Q: What is the target, and where does the binder sit on it?

A: It is HPr from Bacillota, a phosphocarrier protein in bacterial sugar uptake. The binder, a nanobody, covers a mostly helical patch and an adjoining strand and loop.

Q: Here are the sequences, each numbered sequentially, with no antibody numbering scheme.

Target: MKSKIVEVKNATGLHARPASGFAKLATAQKCEVFLEKDGNKINAKSILGILTLAIGQGSKVTIITDGVNEEASLKELVDFVGQLED

Starting nanobody: QVQLVESGGGMVQPGGSLRLSCAASGFTLSDFNASWVRRAPGKGPEWVSTIHSITGSPSYADSVKGRFTISRDNAKNTLYLQMNSLKPEDTALYYCATEHFRGKIFEIHWGQGTQVTVSS

Co-folded model of the target and the binder:
């Protein structure tokens, strides 16, 4: 299991289109992927899960990968959040 | 056309059980991620559980893990939530929802919700 805290800096956060993009990327990973914010952990392969966290600009969230290729998967997911524009 | 209809809610004492159903029509339920989301009075939406379309794997919020079981019956095109060991904090309007893609367009289809009330 690997994890990293990231700050979400884009204006829209992980809502709507960014949430669906993150979930698609998470679904492509061979490991399990979770997001955690304020003590709430959800399965990041579900767009509905992500949306209920209400991740906006300035939010700190933990990305969690557990299983096959977890370290590479974590880097890819962290990079996705860091590259969000708008 | 696309429709989700929840049922099975009601009033139950703490420690009791209920089974929620969500009948899908106009689409094949197993092609899409399906979720239960609840909204307690005065609160925002809370994710409860998802069954993933590709893997068939269930996942649960920590607050319900070990007490609730999501499942689906593909022959009946119906999603279920078995809720055991119910607590007053489980009182909420429970919605089923499915995640749909049409090319680049993403849509969530929601049911109307079914009320669950846990009180003495």
């Amino acid at each position: 299991m690997k994890s990293k805290i990231v700050e979400v800096k884009n204006a829209t956060g992980l809502h709507a289109r960014p949430a669906s993009g993150f979930a698609k990327l998470a679904t492509a990973q061979k490991c399990e992927v979770f997001l955690e914010k304020d003590g709430n952990k959800i399965n990041a392969k579900s767009i509905l899960g992500i949306l209920t966290l209400a991740i906006g600009q300035g939010s700190k969230v933990t990305i969690i990968t557990d299983g096959v290729n977890e370290e590479a998967s974590l880097k890819e997911l962290v990079d996705f959040v860091g590259q969000l524009e708008d | 056309q696309v429709q989700l209809v929840e049922s099975g809610g009601g009033m139950v004492q703490p420690g009791g059980s209920l089974r929620l159903s969500c009948a899908a029509s106009g689409f094949t339920l197993s092609d899409f991620n399906a979720s239960w989301v609840r909204r307690a009075p005065g609160k925002g939406p809370e994710w409860v559980s998802t069954i993933h379309s590709i893997t068939g794997s269930p996942s649960y919020a920590d607050s319900v893990k070990g007490r609730f079981t999501i499942s689906r019956d593909n022959a009946k095109n119906t999603l279920y939530l078995q809720m055991n060991s119910l607590k007053p904090e489980d009182t909420a309007l429970y919605y089923c929802a499915t995640e749909h893609f049409r090319g680049k367009i993403f849509e969530i289809h929601w049911g109307q919700g079914t009320q669950v009330t846990v009180s003495s």

How is each candidate judged?

A: Against the working design, meaning the best so far. All structures and outcomes are computed predictions, unconfirmed by experiment.

Q: The binder's E99, in CDR3, lies against target S46, I47 and L48, hydrogen bonding to S46 and the backbone of I47 and L48. Should E99Y bind worse than the start?

A: Yes, it is predicted to bind worse. No reliable binding pose emerges. A carboxylate suits a serine hydroxyl and exposed backbone NH groups, and tyrosine probably cannot reproduce that arrangement.

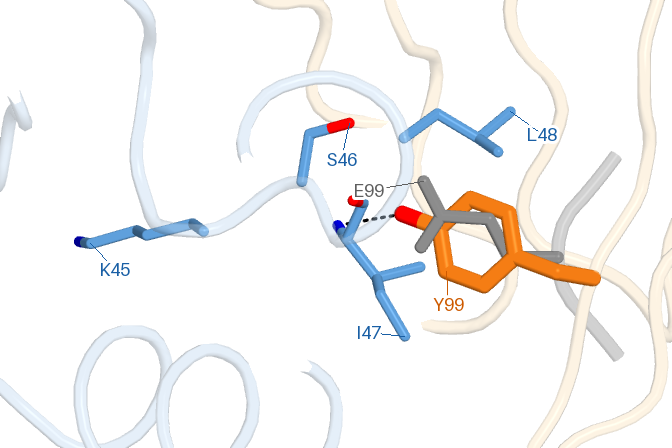
E99Y is shown with the old side chain in grey, the new one in orange, and target K45, S46, I47 and L48 in blue. In every panel, a dashed line is a polar contact in that particular model; some don't hold up in repeat predictions, and the text doesn't count them.

Q: F101 in CDR3 rests against target S20, K24 and I47. Is F101E likely to strengthen binding?

A: No, the prediction is neutral, so F101 stays. The glutamate hydrogen bonds to S20 and forms a salt bridge with K24, which may just repay the lost packing.

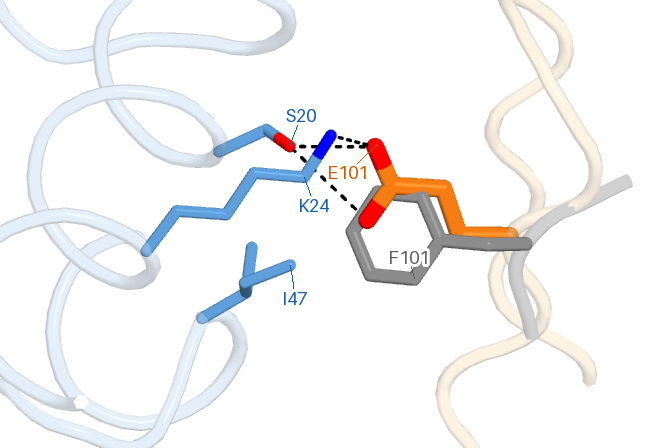
F101E is shown with target S20, K24 and I47.

Q: Is E99N favourable or unfavourable, given the glutamate's bonds to target S46 and the nearby backbone?

A: Unfavourable, as modelled. The candidate cannot be placed with confidence. Asparagine can hydrogen bond, but it is shorter and uncharged, and either difference could matter.

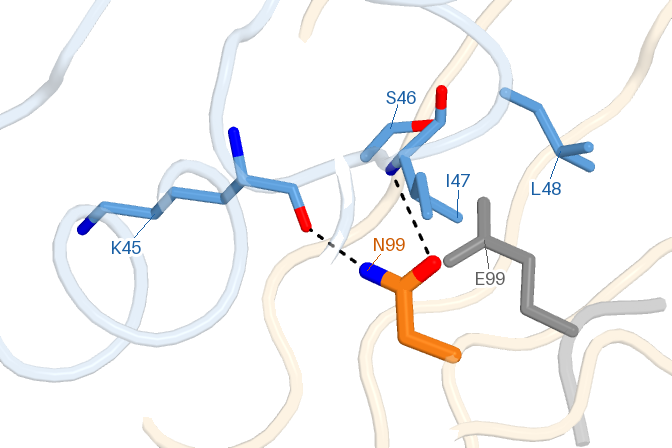
E99N is shown with target K45, S46, I47 and L48.

Q: The binder's H52, in CDR2, leans on target K45. Should H52N bind worse than the working design?

A: No, it is expected to bind about the same, and it is not kept. Asparagine makes no lasting target contact, which suggests that the histidine contributes little overall.

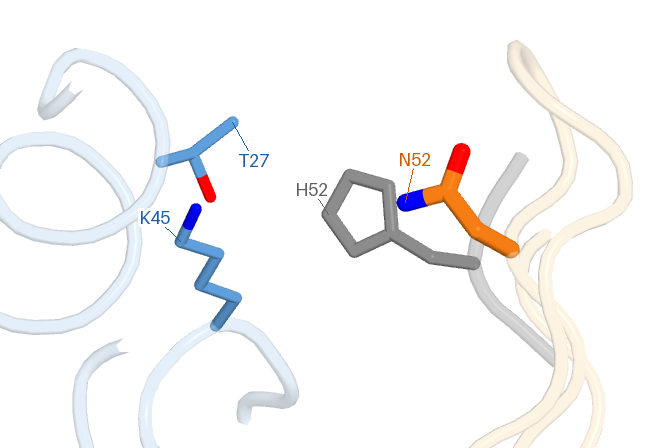
H52N is shown with target T27 and K45.

Q: T50 in CDR2 touches target S46 and hydrogen bonds to it. Is T50H likely to strengthen binding?

A: No, it is predicted to be neutral, so T50 stays. Histidine keeps both the packing and the bond, apparently doing the same job with a larger side chain.

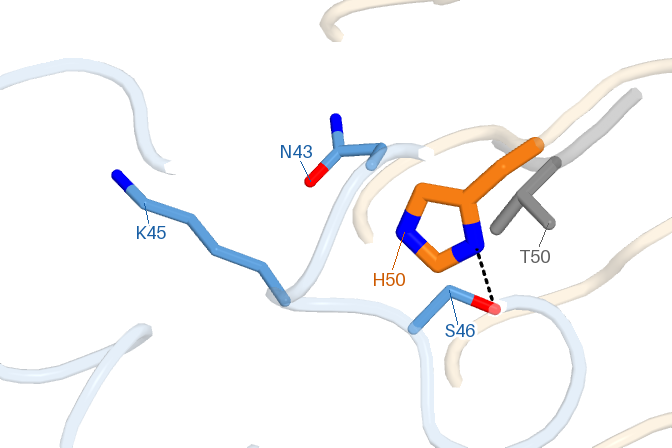
T50H is shown with target N43, K45 and S46.

Q: E99F puts a plain aromatic ring where the binder bonds to target S46, I47 and L48. Favourable or unfavourable?

A: Unfavourable in the prediction, with no dependable pose. Phenylalanine might seem to suit I47 and L48, but its ring cannot replace the hydrogen bonds to their backbone, which is the likely cost.

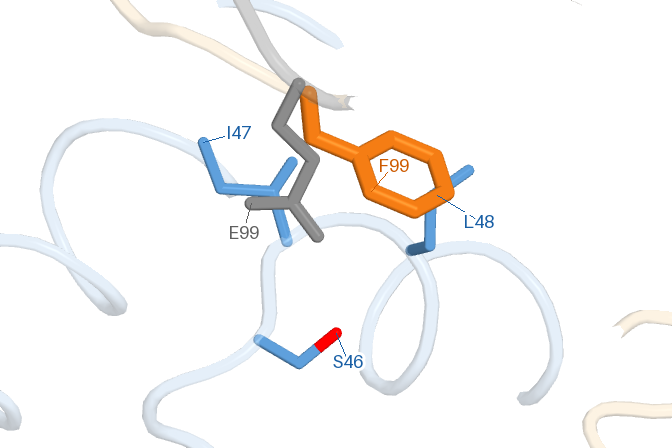
E99F is laid onto the earlier design's pose beside target S46, I47 and L48.

Q: F106 in CDR3 sits against target I47. Should the F106N candidate bind worse?

A: Yes, weaker binding is predicted. Its position on the target becomes uncertain. A small polar amide is presumably a poor substitute for a ring covering a hydrophobic isoleucine.

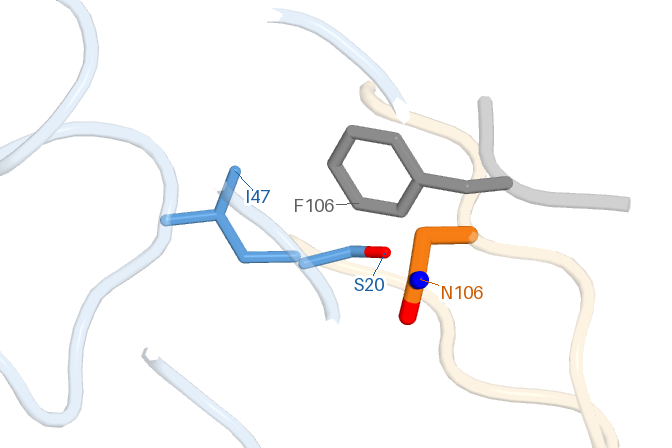
F106N is shown with target S20 and I47.

Q: F101L keeps a hydrophobic side chain where the binder meets target S20, K24 and I47. Is it likely to strengthen binding?

A: No, the computed effect is neutral, and F101 stays. Leucine has no consistent target contact, so the ring's packing here seems dispensable.

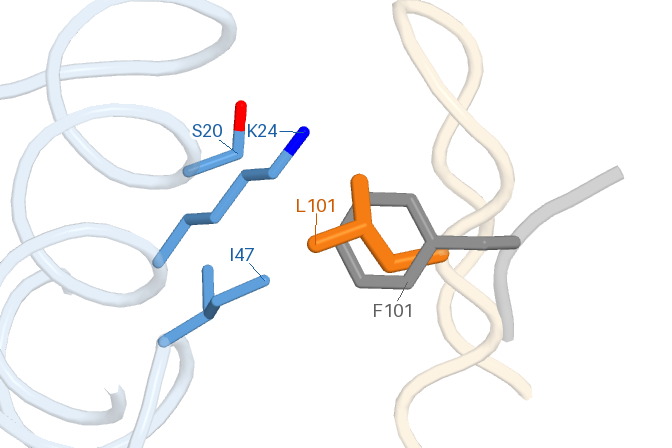
F101L is shown with target S20, K24 and I47.

Q: E99S leaves a small hydroxyl in place of the carboxylate that holds target S46 and the neighbouring backbone. Is that favourable or unfavourable?

A: It is predicted to be unfavourable, and no convincing complex forms. Serine is unlikely to crowd anything, so the problem appears to be the loss of glutamate's reach and charge.

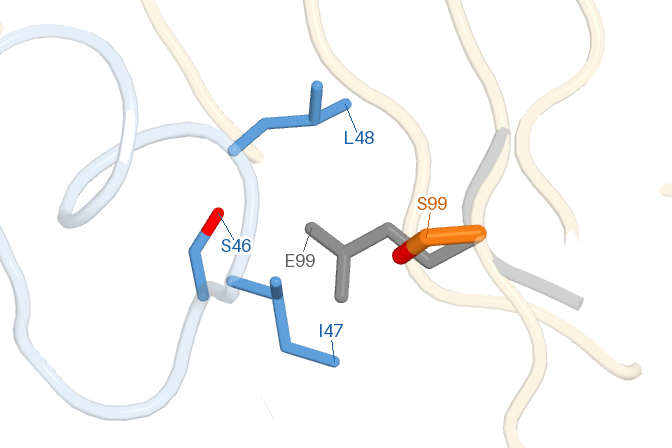
E99S is laid onto the earlier design's pose beside target S46, I47 and L48.

Q: E99R offers a long, positive side chain to that same target stretch, S46 to L48. Should it bind worse?

A: Yes, worse than the working design by prediction. The pose is again unresolved. Arginine donates hydrogen bonds where the target backbone probably needs an acceptor, so length alone seems insufficient.

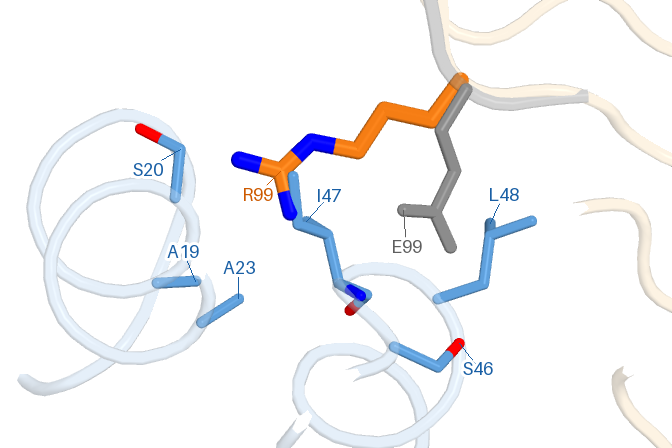
E99R is laid onto the earlier design's pose beside target A19, S20, A23, S46, I47 and L48.

Q: Back at the binder's H52, which lies against target K45, is H52L likely to strengthen binding?

A: Yes, the predicted gain is large, and H52L enters the working design. Leucine also rests on K45. It may suit the hydrocarbon stem of lysine better than the more polar histidine or asparagine does, though the unchanged contact does not explain so large a gain.

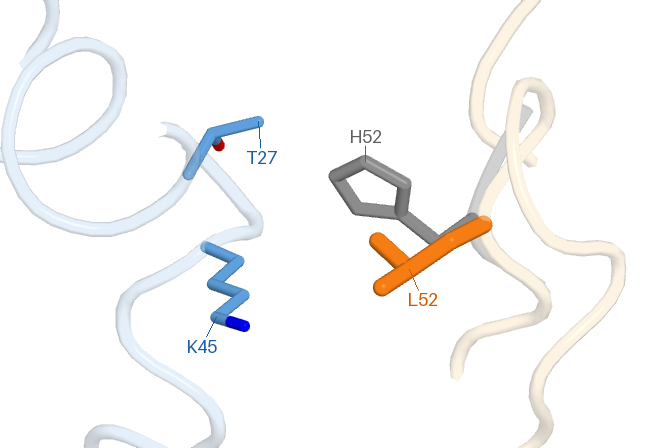
H52L is shown with target T27 and K45.

Q: S35 in CDR1 touches target L48. With L52 now in the binder, is S35K favourable or unfavourable?

A: Strongly unfavourable, as computed. The nanobody finds no trustworthy placement. A long, charged side chain is probably hard to accommodate beside the hydrophobic L48.

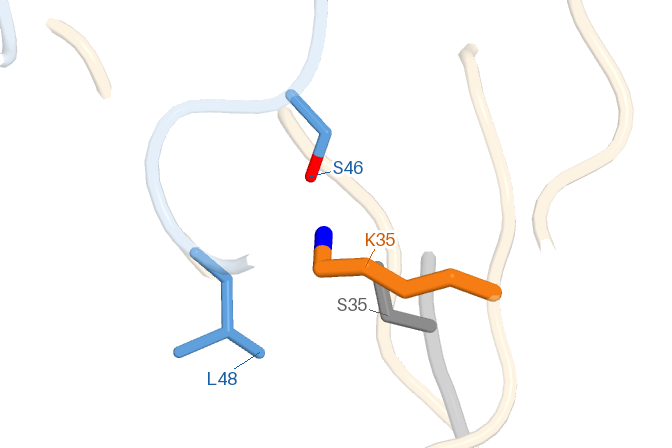
S35K is shown with target S46 and L48.

Q: K104 in CDR3 has no stable contact with the target. Should K104D bind worse?

A: No, it is predicted to bind better, and it joins H52L in the working design. Aspartate has no stable contact either, so direct interactions do not explain the gain. Target K24 is nearby, and reversing the binder's charge may turn repulsion into attraction at a distance.

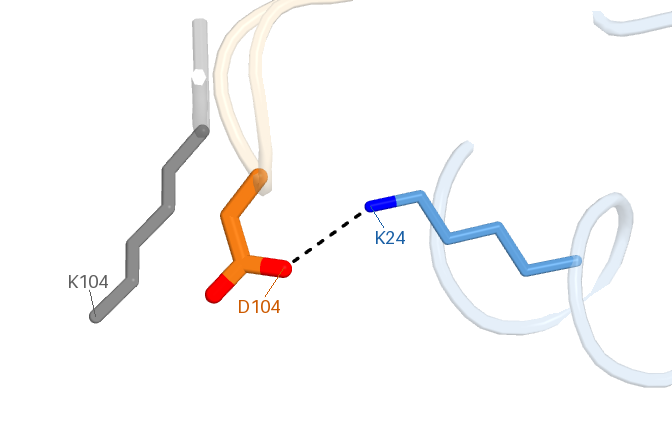
K104D is shown with target K24.

Q: I54 in CDR2 only grazes target T27. Is I54N likely to strengthen binding?

A: No, it looks neutral in the prediction and is not carried forward. Asparagine grazes T27 too. Elsewhere, binder N33 gains a hydrogen bond to the backbone of target K45, while binder D62 loses a salt bridge with target K41. Those shifts may cancel, and position 54 itself seems peripheral.

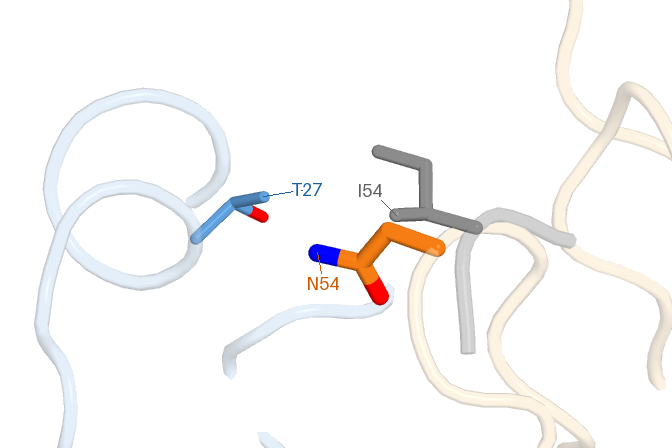
I54N is shown with target T27.

Q: G103 in CDR3 has no regular partner on the target. Is G103E favourable or unfavourable?

A: Neither; predicted binding is about the same, so G103 stays. Glutamate finds no partner either, although binder T50 picks up a hydrogen bond to target S46, one that comes and goes between models. Simply adding negative charge in the vicinity of target K24 is apparently not enough.

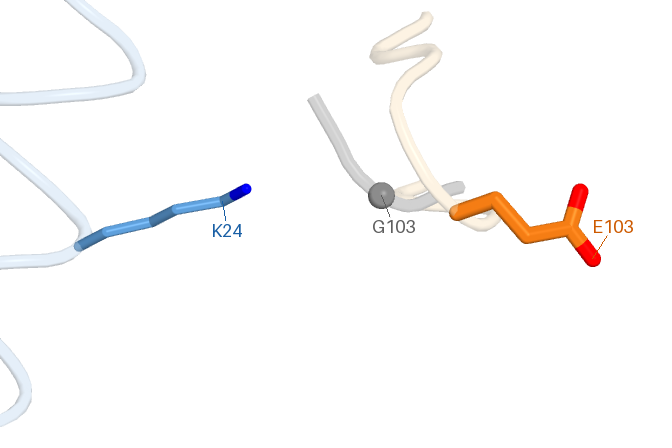
G103E is shown with target K24.

Q: S59 in CDR2 fits against target N43 and hydrogen bonds to it. Should S59N bind worse than the working design?

A: Yes, far worse according to the prediction. Asparagine retains both the bond and the packing, so the contacts do not account for the drop. Perhaps the larger side chain keeps them only at the expense of the surrounding fit.

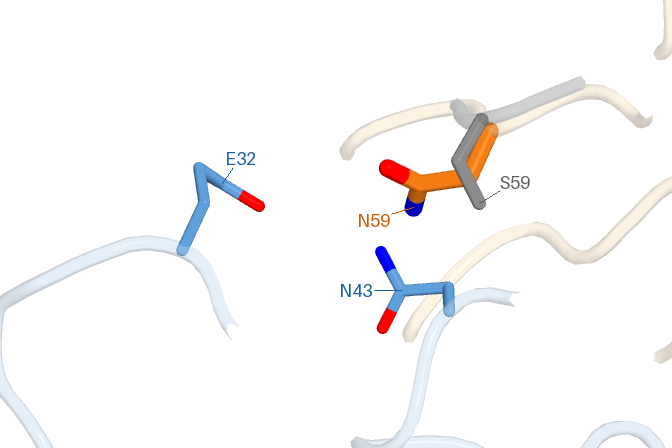
S59N is shown with target E32 and N43.

Q: The binder's E99 still bonds to target S46 and the backbone of I47 and L48. Is E99H likely to strengthen binding?

A: No, it is expected to weaken it greatly. There is no well-defined pose. Histidine can accept a hydrogen bond, but probably cannot engage the whole stretch as a charged, branched carboxylate does.

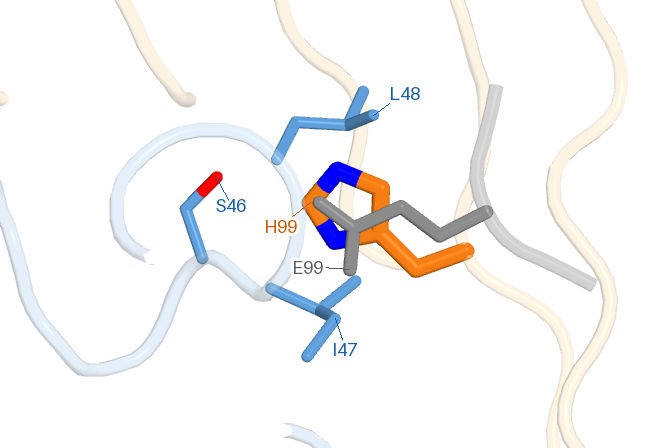
E99H is shown with target S46, I47 and L48.

Q: In the working design, S35 only brushes target S46 and L48. Is the S35F mutation favourable or unfavourable?

A: Unfavourable, with a large predicted loss and no reliable pose. Since a hydrophobic ring fares badly here just as lysine does, lack of room is the likelier explanation than charge alone.

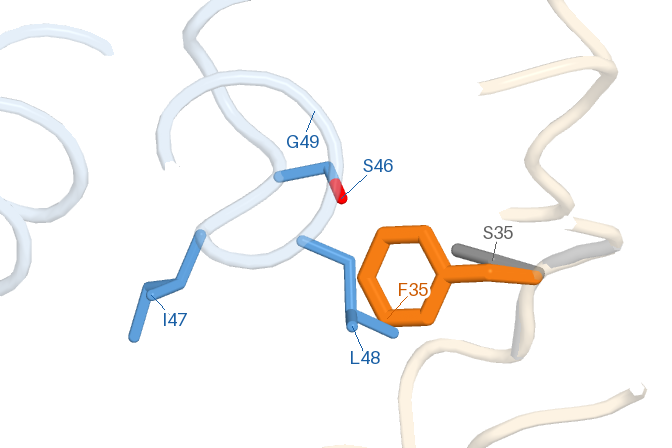
S35F is laid onto the earlier design's pose beside target S46, I47, L48 and G49.

Q: I105 in CDR3 makes no persistent target contact. Should I105E bind worse?

A: No, better binding is predicted, and the mutation is kept. E105 forms a salt bridge with target R17, plausibly giving an idle position a useful partner. Binder N33 and T50 gain hydrogen bonds to the target's K45 backbone and S46 respectively, and the backbone of binder D104 gains one to target S20. Binder A97 loses its packing against target L48. The benefit may therefore include a wider settling of the interface.

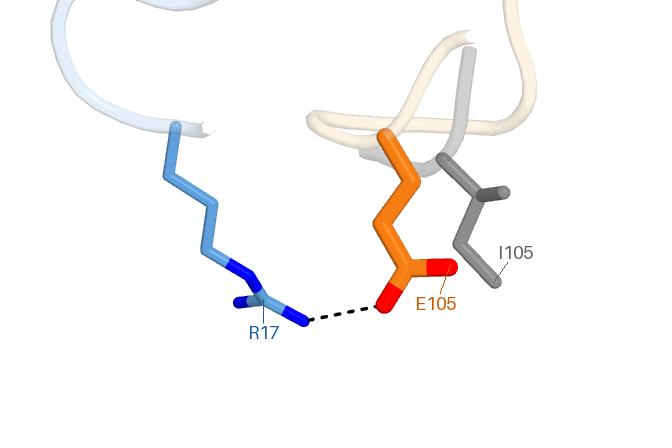
I105E is shown with target R17.

Q: Which design comes out best overall?

A: The one carrying H52L, K104D and I105E. It is predicted to bind far better than the start, and its interface is modelled with confidence.

Its sequence is: QVQLVESGGGMVQPGGSLRLSCAASGFTLSDFNASWVRRAPGKGPEWVSTILSITGSPSYADSVKGRFTISRDNAKNTLYLQMNSLKPEDTALYYCATEHFRGDEFEIHWGQGTQVTVSS

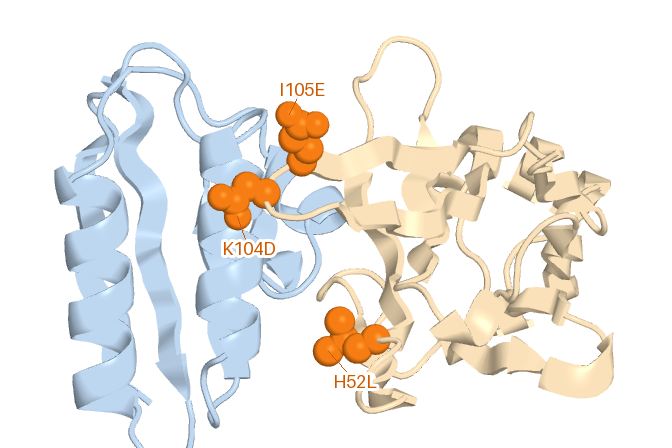
The whole final complex is shown with the target in pale blue, the binder in pale orange, and the side chains that differ from the start as orange spheres.

Q: What does this target want from a binder?

A: The predictions favour a glutamate at binder position 99, hydrogen bonded to target S46 and the backbone of I47 and L48, with hydrophobic packing around it. Binder F106 supplies part of that, covering target A16, S20, I47 and L51 in the final design. Binder I108 and W110 meet target L48, and the framework's W47 lies on target I42, N43, G49 and T52, though no candidate tests those binder positions.

In CDR2, they favour leucine at 52 against target K45 and a small serine at 59 against target N43. In CDR3, they favour acidic residues facing the target's basic helix: in the final complex, binder D104 forms a salt bridge with K24 and binder E105 with R17. Binder positions 50, 54, 101 and 103 tolerate the mutations tried without benefiting.

Q: And what should a binder avoid?

A: The predictions argue against replacing E99, putting a bulky side chain at 35, or exchanging F106 for a small polar residue. They also disfavour asparagine at 59, even though its contacts look intact.